Designing a minibinder against FliJ

The target is FliJ from Acetobacteraceae, a helical protein of the bacterial flagellar export machinery. The sequence used may cover just one domain.

Target sequence: MMASRTRTLQSLIRLRKTEVDEAKSTLAQALANEEAARQHLESLQASIAAEQRAASAGQTSMDDFRRWLPTGQQAVTRAAEALHSVKAVSDQARDALMQVNAALKATESILEKRVEEEKTTRSRREQAEIDDLTPHVRRNAH

The site lies along two helical stretches of FliJ, roughly Ser25 to Glu51 and Asp64 to Val89, with Thr60 in a loop between them. The binder, 78 residues long, meets it with two helices and adjoining loops.

Starting binder: MRFSRSERRRLARFARSDLRFILSLLSNQRRNSDDSSVDVIRPIAGIFLEAALPLMEALGDDFGPEFDRVFRLLRRLS

The predicted pose of the binder on its target:
């Protein structure tokens, strides 16, 4: 009965390790998407700033820049919204990994306690059996 | 028609940047993924493609290869 429960805990640990590996993979994908979205947003913002500087310096038409700018700002808005969406996924993936890892550690702790309890109980039973089989020779010395 | 050469260059640069971004998201997806990432990435790709199509038409077929790659990757997610 105790051995059966120990095997059940070992099986649960294997399952939770698989869940941790899957959560790590999901988080890695989500972080890659978040970084891509951040880089895209930053690139668009830098492009608008560079175009504004060129127009202000007389290198390009300020009237052309002003006509175009609403289109550029819409692109920035779309990129910011995409970043917000993928960041929510990476935040959720991070929380999921933390939860599954905590569950694994808790299960490992329970198994460690069960194994130690079984060792202690077996040792006490074996010592009692040895005491019953070994006469108290020194007390009965003749 | 109404865009100067500099305006066309700006529009083309932004459209290509959007397509490259979408390609990076689609390329990062694991094959046969069922996770919540697909539920987020597919609508994002749709929004960006909807914004890009009028610009691509106004600028010609300069974006054909990028658009074809996006379309192929989106089919993989369906």
């Amino acid at each position: 009965m105790m051995a059966s429960r120990t095997r059940t805990l070992q099986s649960l640990i294997r399952l939770r390790k698989t869940e941790v590996d899957e959560a790590k993979s999901t988080l890695a994908q989500a972080l890659a998407n978040e970084e891509a979205a951040r880089q895209h947003l930053e690139s668009l913002q830098a492009s608008i700033a560079a175009e504004q500087r060129a127009a202000s310096a007389g290198q390009t038409s300020m009237d052309d820049f002003r006509r175009w700018l609403p289109t550029g700002q819409q692109a920035v808005t779309r990129a910011a919204e995409a970043l917000h969406s993928v960041k929510a996924v990476s935040d959720q993936a991070r929380d999921a990994l933390m939860q599954v890892n905590a569950a694994l550690k808790a299960t490992e702790s329970i198994l460690e306690k069960r194994v130690e309890e079984e060792k202690t109980t077996r040792s006490r039973r074996e010592q009692a059996e040895i005491d019953d089989l070994t006469p108290h020779v020194r007390r009965n010395a003749h | 028609m109404r865009f100067s050469r500099s305006e066309r260059r700006r529009l083309a640069r932004f459209a290509r940047s959007d397509l490259r971004f979408i390609l990076s998201l689609l390329s990062n997806q694991r094959r046969n993924s069922d996770d919540s990432s697909v539920d987020v990435i597919r609508p994002i790709a749709g929004i960006f493609l909807e914004a890009a199509l009028p610009l691509m038409e106004a600028l010609g077929d300069d974006f054909g290869p990028e658009f074809d790659r996006v379309f192929r990757l989106l089919r993989r997610l369906s």

All structures here are computed, and every verdict on binding comes from a prediction of the interface, not from a measurement. Each variant mutates the baseline, meaning the best binder so far, and is compared with it.

Variant 1. What does L25I do in the binder's first helix? Result: It is predicted to be harmless, and the baseline stands. Isoleucine rests against the target's Asn33 just as leucine does, so either shape of this hydrophobic side chain seems to serve.

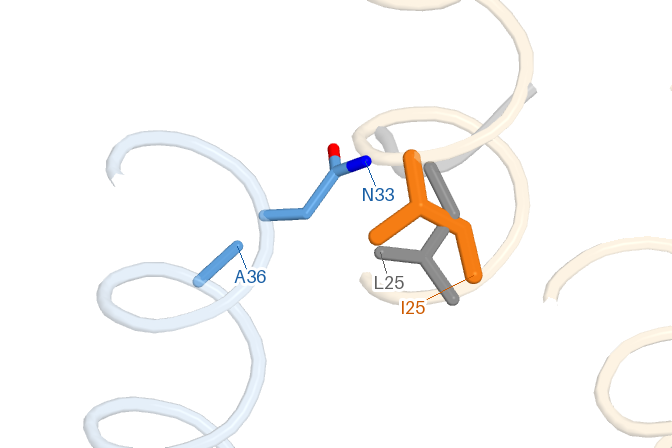
L25I beside target Asn33 and Ala36, with the old side chain gray, the new one orange and target residues blue. Throughout, dashed lines are the polar contacts of just the one model drawn; a bond that most other predictions lack is treated as absent in the text.

Variant 2. How does S6E fare, near the start of that helix? Result: The mutation is predicted to be helpful and enters the baseline. Serine hydrogen-bonds to the target's Asp64, whereas glutamate only grazes Asp64 and Thr60. These contacts do not explain the gain, though glutamate near a helix's amino end can stabilize it.

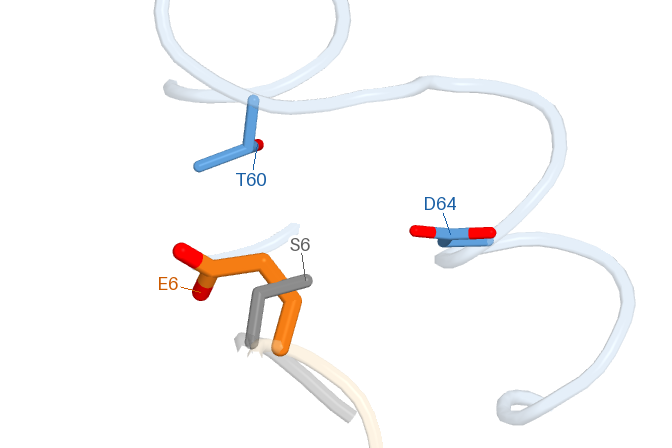
S6E with target Thr60 and Asp64.

Variant 3. What follows from L25S+N28F, later in the first helix? Result: The pair is predicted to be very harmful and is dropped. In the baseline, binder Leu25 packs against the target's Asn33 and binder Asn28 hydrogen-bonds to it. The variant cannot be placed on the target with confidence. Losing both kinds of hold on Asn33 may be the cause, but the mutations cannot be judged separately.

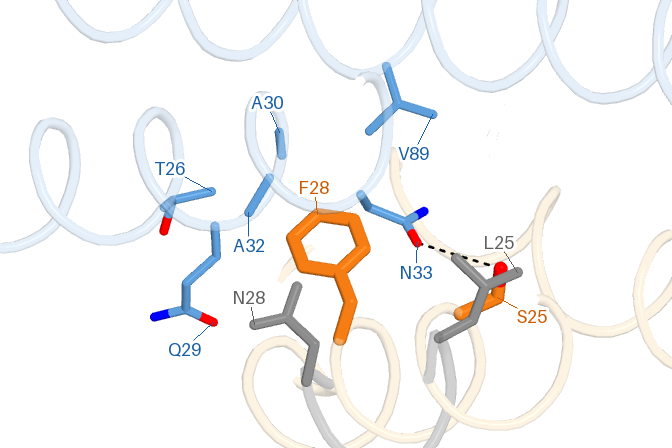
L25S+N28F among target Thr26, Gln29, Ala30, Ala32, Asn33 and Val89.

Variant 4. What about L11Y, an aromatic ring in the first helix? Result: The prediction is a harmless change, which is not kept. Tyrosine lies against the target's Trp68 and Thr71, as leucine does. There appears to be room for a ring, but no reward for it.

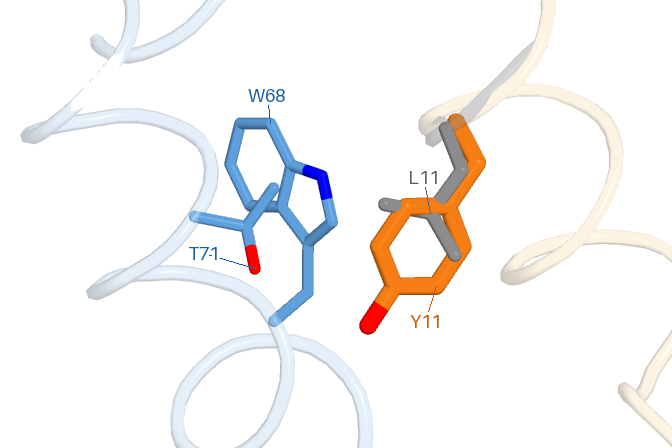
L11Y next to target Trp68 and Thr71.

Variant 5. How does E7Q, removing a charge from the first helix, turn out? Result: It too is predicted to be harmless, and Glu7 stays. The binder's glutamate forms a salt bridge with target Arg67 but sits near the like-charged Asp64. Glutamine merely brushes these and Trp68. Perhaps the lost attraction and the relieved repulsion cancel.

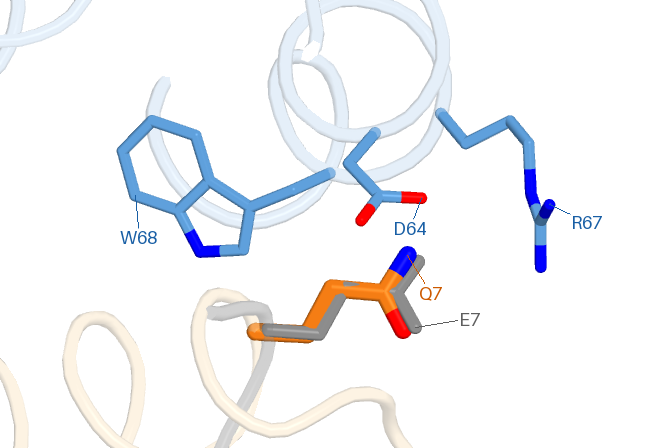
E7Q with target Asp64, Arg67 and Trp68.

Variant 6. What comes of M1P+I47R, at the amino terminus and in the second helix? Result: Together they are predicted to be helpful, and both join the baseline. Binder position 1 has no lasting target contact before or after. Binder Ile47 packs against the target's Arg78, while the new arginine only skims Arg78 and Ser85. The contacts offer no clear reason for the gain, and neither mutation can claim it alone.

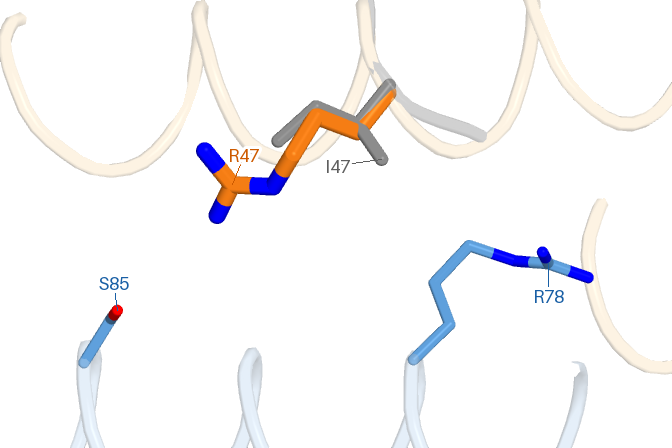
I47R near target Arg78 and Ser85.

Variant 7. And R10L+Q29L, in the first helix and the loop after it? Result: This combination is predicted to be helpful and becomes the baseline. Binder Arg10 forms a salt bridge with target Glu51 and packs against it, Phe65 and Trp68. Leucine gives up the bridge and Phe65 but still packs on Glu51 and Trp68. Binder Gln29 lightly touches the target's Gln29 and Asn33; leucine grazes only the former. Elsewhere, binder Glu6 settles against target Asp64, and binder Asn28 gains a backbone hydrogen bond with target Gln29. Leucine plausibly suits the tryptophan's nonpolar face, though the credit belongs to the pair.

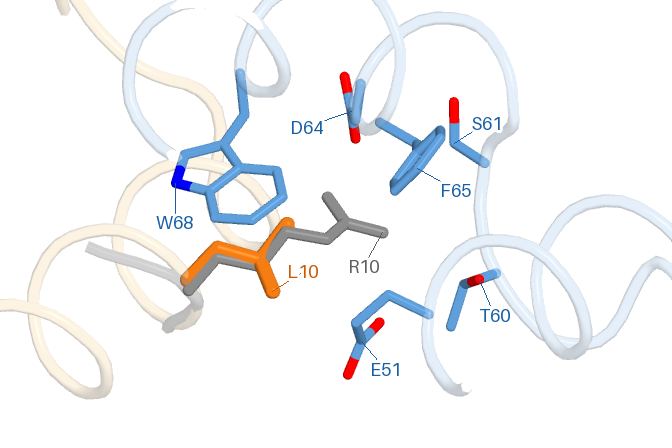
R10L with target Glu51, Thr60, Ser61, Asp64, Phe65 and Trp68.

Variant 8. What happens with R30L in the same loop? Result: The mutation is predicted to be severely harmful and is discarded. Binder Arg30 only brushes the target's Ser25 and Gln29, and leucine makes no stable contact, yet the whole binder shifts. Binder Ile22 now meets target Arg78, and binder Leu25 and Leu29 meet Val86. Meanwhile binder Ser17, Phe21 and Asn28 lose their respective links to target His40, Ala82 and Gln29. A further hydrophobic residue in this loop may favor a different, poorer placement.

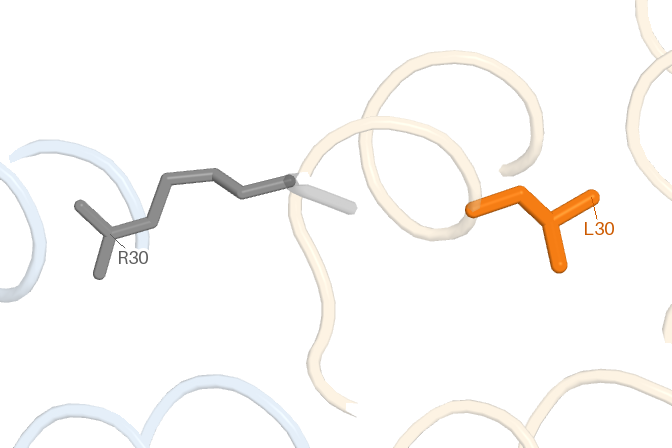
R30L, with the old binder overlaid on the new pose and no target residue near enough to draw.

Variant 9. Where does L29N+S37I, in the loop and second helix, lead? Result: The pair is predicted to be harmless, leaving the baseline as it is. Binder Asn29 hydrogen-bonds to target Asn33, which leucine cannot do with its side chain. Binder Ser37 hardly reaches target Val89, while isoleucine packs against Thr26, Gln29 and Ala30. However, binder Asn28 loses its hydrogen bonds to target Gln29 and Asn33, and binder Glu6 nears the like-charged Glu51. Gains and losses seem to balance.

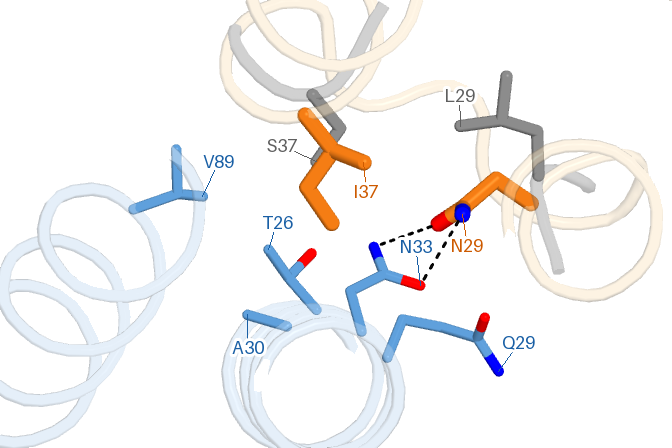
L29N+S37I with target Thr26, Gln29, Ala30, Asn33 and Val89.

Variant 10. How does the first helix take L10I+F14M? Result: These mutations are predicted to be harmful and are set aside. Binder Ile10 keeps leucine's contacts with target Glu51 and Trp68. Binder Phe14 spans the target's Leu44, Ser47, Ile48, Trp68 and Gly72, but methionine misses Ser47 and Ile48. Binder Ser33 also loses its hydrogen bond to target Gln29. A broad ring probably fills this hydrophobic patch better, although isoleucine, a poorer helix former than leucine, may share the blame.

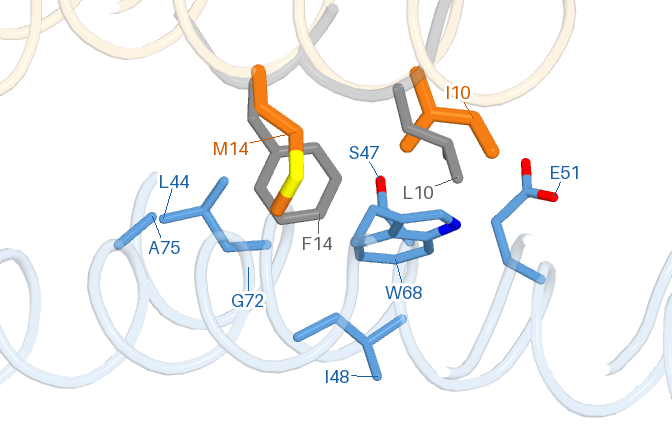
L10I+F14M among target Leu44, Ser47, Ile48, Glu51, Trp68, Gly72 and Ala75.

Variant 11. What if the loop and second helix carry L29N+F48D? Result: The prediction is harmful, so neither is kept. Binder Asn29 again hydrogen-bonds to target Asn33, while binder Ser33 loses its bond to target Gln29. Binder Phe48 packs against the target's Arg78 and Ala82; aspartate trades that packing for a salt bridge to Arg78. Since L29N is tolerated in variant 9, the lost ring is the likelier cause.

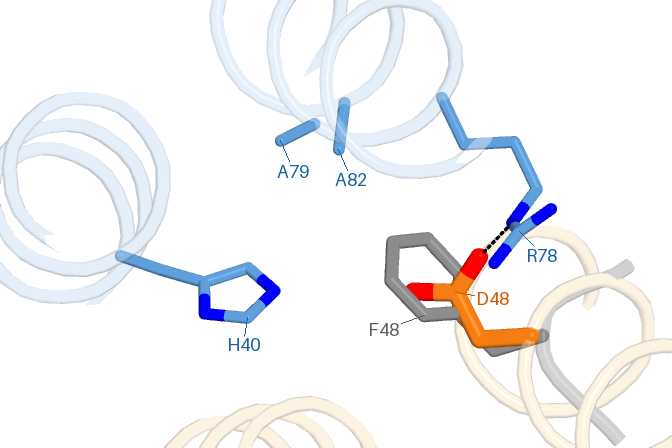
F48D with target His40, Arg78, Ala79 and Ala82.

Variant 12. What is the effect of F21T, midway along the first helix? Result: This single mutation is predicted to be highly harmful, and Phe21 remains. The binder's ring sits against target Ala36, Ala37, His40 and Ala82, bridging both helices. With threonine, no reliable placement emerges. The small alanines presumably leave a hollow that threonine is too short and polar to fill.

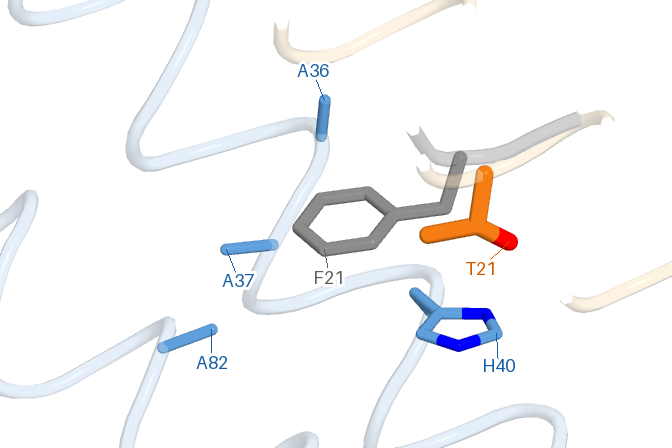
F21T, overlaid on the earlier design's pose, with target Ala36, Ala37, His40 and Ala82.

Variant 13. How about S36R+F48D, both in the second helix? Result: The combination is predicted to be harmful and is not adopted. Binder Ser36 only grazes target Val89, whereas arginine packs against and hydrogen-bonds to Gln92. Binder Asp48 again swaps packing on target Arg78 and Ala82 for a salt bridge with Arg78, and binder Arg47 pairs with target Glu81. Both variants containing F48D fall behind, suggesting that new polar contacts do not replace the ring, though F48D is never tested alone.

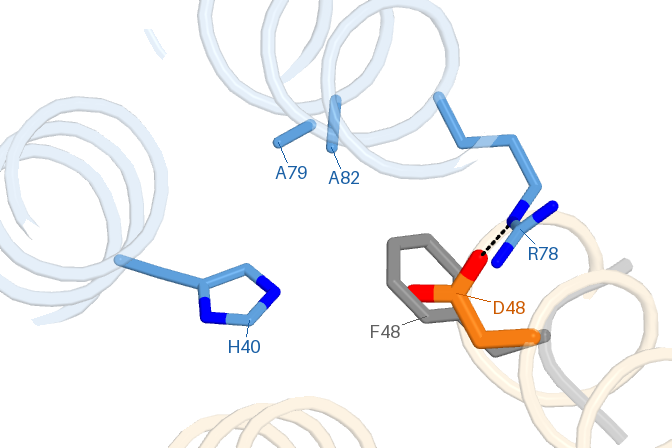
F48D beside target His40, Arg78, Ala79 and Ala82.

Variant 14. What does S24N+V38I, one mutation in each helix, bring? Result: It is predicted to be harmless, and the baseline holds. Binder position 24 just brushes target Ala36 as either serine or asparagine, and position 38 has no consistent contact either way. Both seem peripheral enough to accept conservative changes.

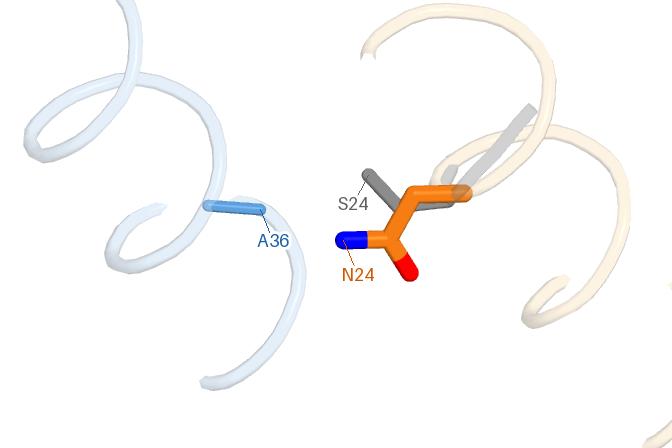
S24N near target Ala36.

Variant 15. How does L25T+R30H, in the first helix and loop, come out? Result: The pair is predicted to be harmful and is left behind. Binder Leu25 packs on target Asn33, but threonine barely reaches Asn33 and Ala36. Binder His30 lacks arginine's light contact with target Ser25 and Gln29. A need for hydrophobic bulk at position 25 would fit variants 1 and 3 as well, but histidine may contribute.

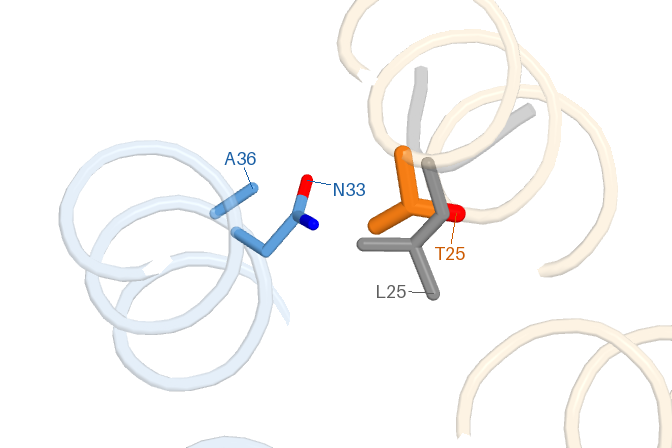
L25T with target Asn33 and Ala36.

Variant 16. What of R30Q+S36T, in the loop and second helix? Result: The change is predicted to be harmless and is not carried forward. Binder Gln30 loses arginine's faint contacts, and binder Ser33 its hydrogen bond to target Gln29, while binder Thr36 packs on target Val89, which serine only grazes. Arginine is thus apparently dispensable at position 30. Given the leucine and histidine variants, a flexible polar side chain may be what suits it.

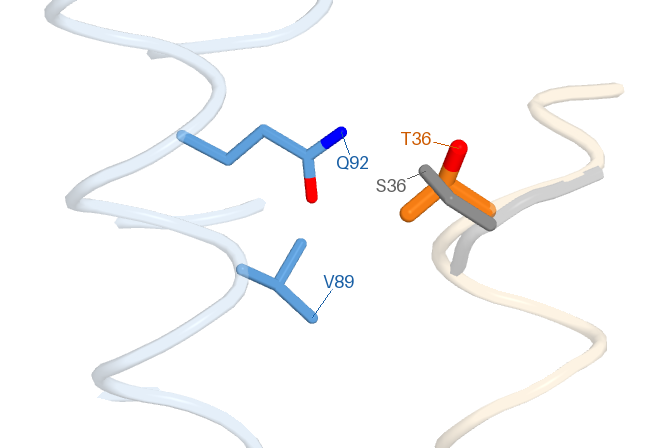
S36T with target Val89 and Gln92.

The best design is the baseline from variant 7, carrying M1P+S6E+R10L+Q29L+I47R. It is predicted to be much better than the starting binder, with a confidently modelled interface.

Final binder: PRFSREERRLLARFARSDLRFILSLLSNLRRNSDDSSVDVIRPIAGRFLEAALPLMEALGDDFGPEFDRVFRLLRRLS

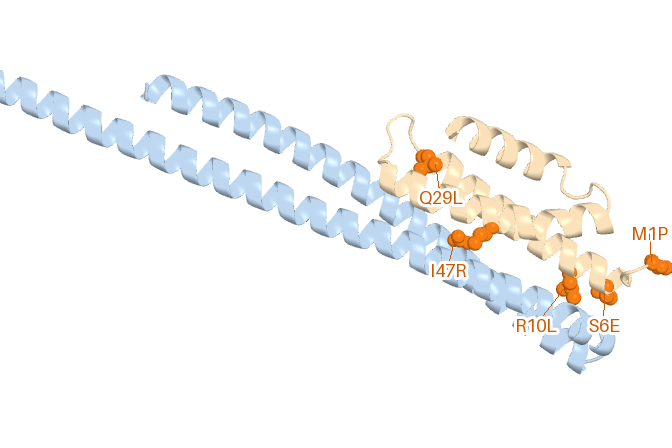
The final complex, with the target pale blue, the binder pale orange and side chains that differ from the start as orange spheres.

What does FliJ want from a binder? The predictions favor large hydrophobic side chains along its paired helices. The clearest case is binder Phe21, over target Ala36, Ala37, His40 and Ala82. Paired mutations also support binder Phe14 against target Leu44, Ile48 and Trp68, binder Phe48 against Arg78 and Ala82, and leucine or isoleucine at position 25 against Asn33. Beside target Trp68, the best design has leucine at binder position 10, and position 11 accepts leucine or tyrosine.

Polar contacts surround this core. Binder Arg9 and Arg13 pair with target Glu51, binder Ser17 and Asp18 bond to His40, and Asp18 also pairs with Arg78, though none of these binder residues is mutated here. The predictions favor glutamate over serine at binder position 6, and arginine or glutamine at 30. They argue against leucine at 30, small polar residues at 21 and probably 25, and trading the ring at 48 for a salt bridge.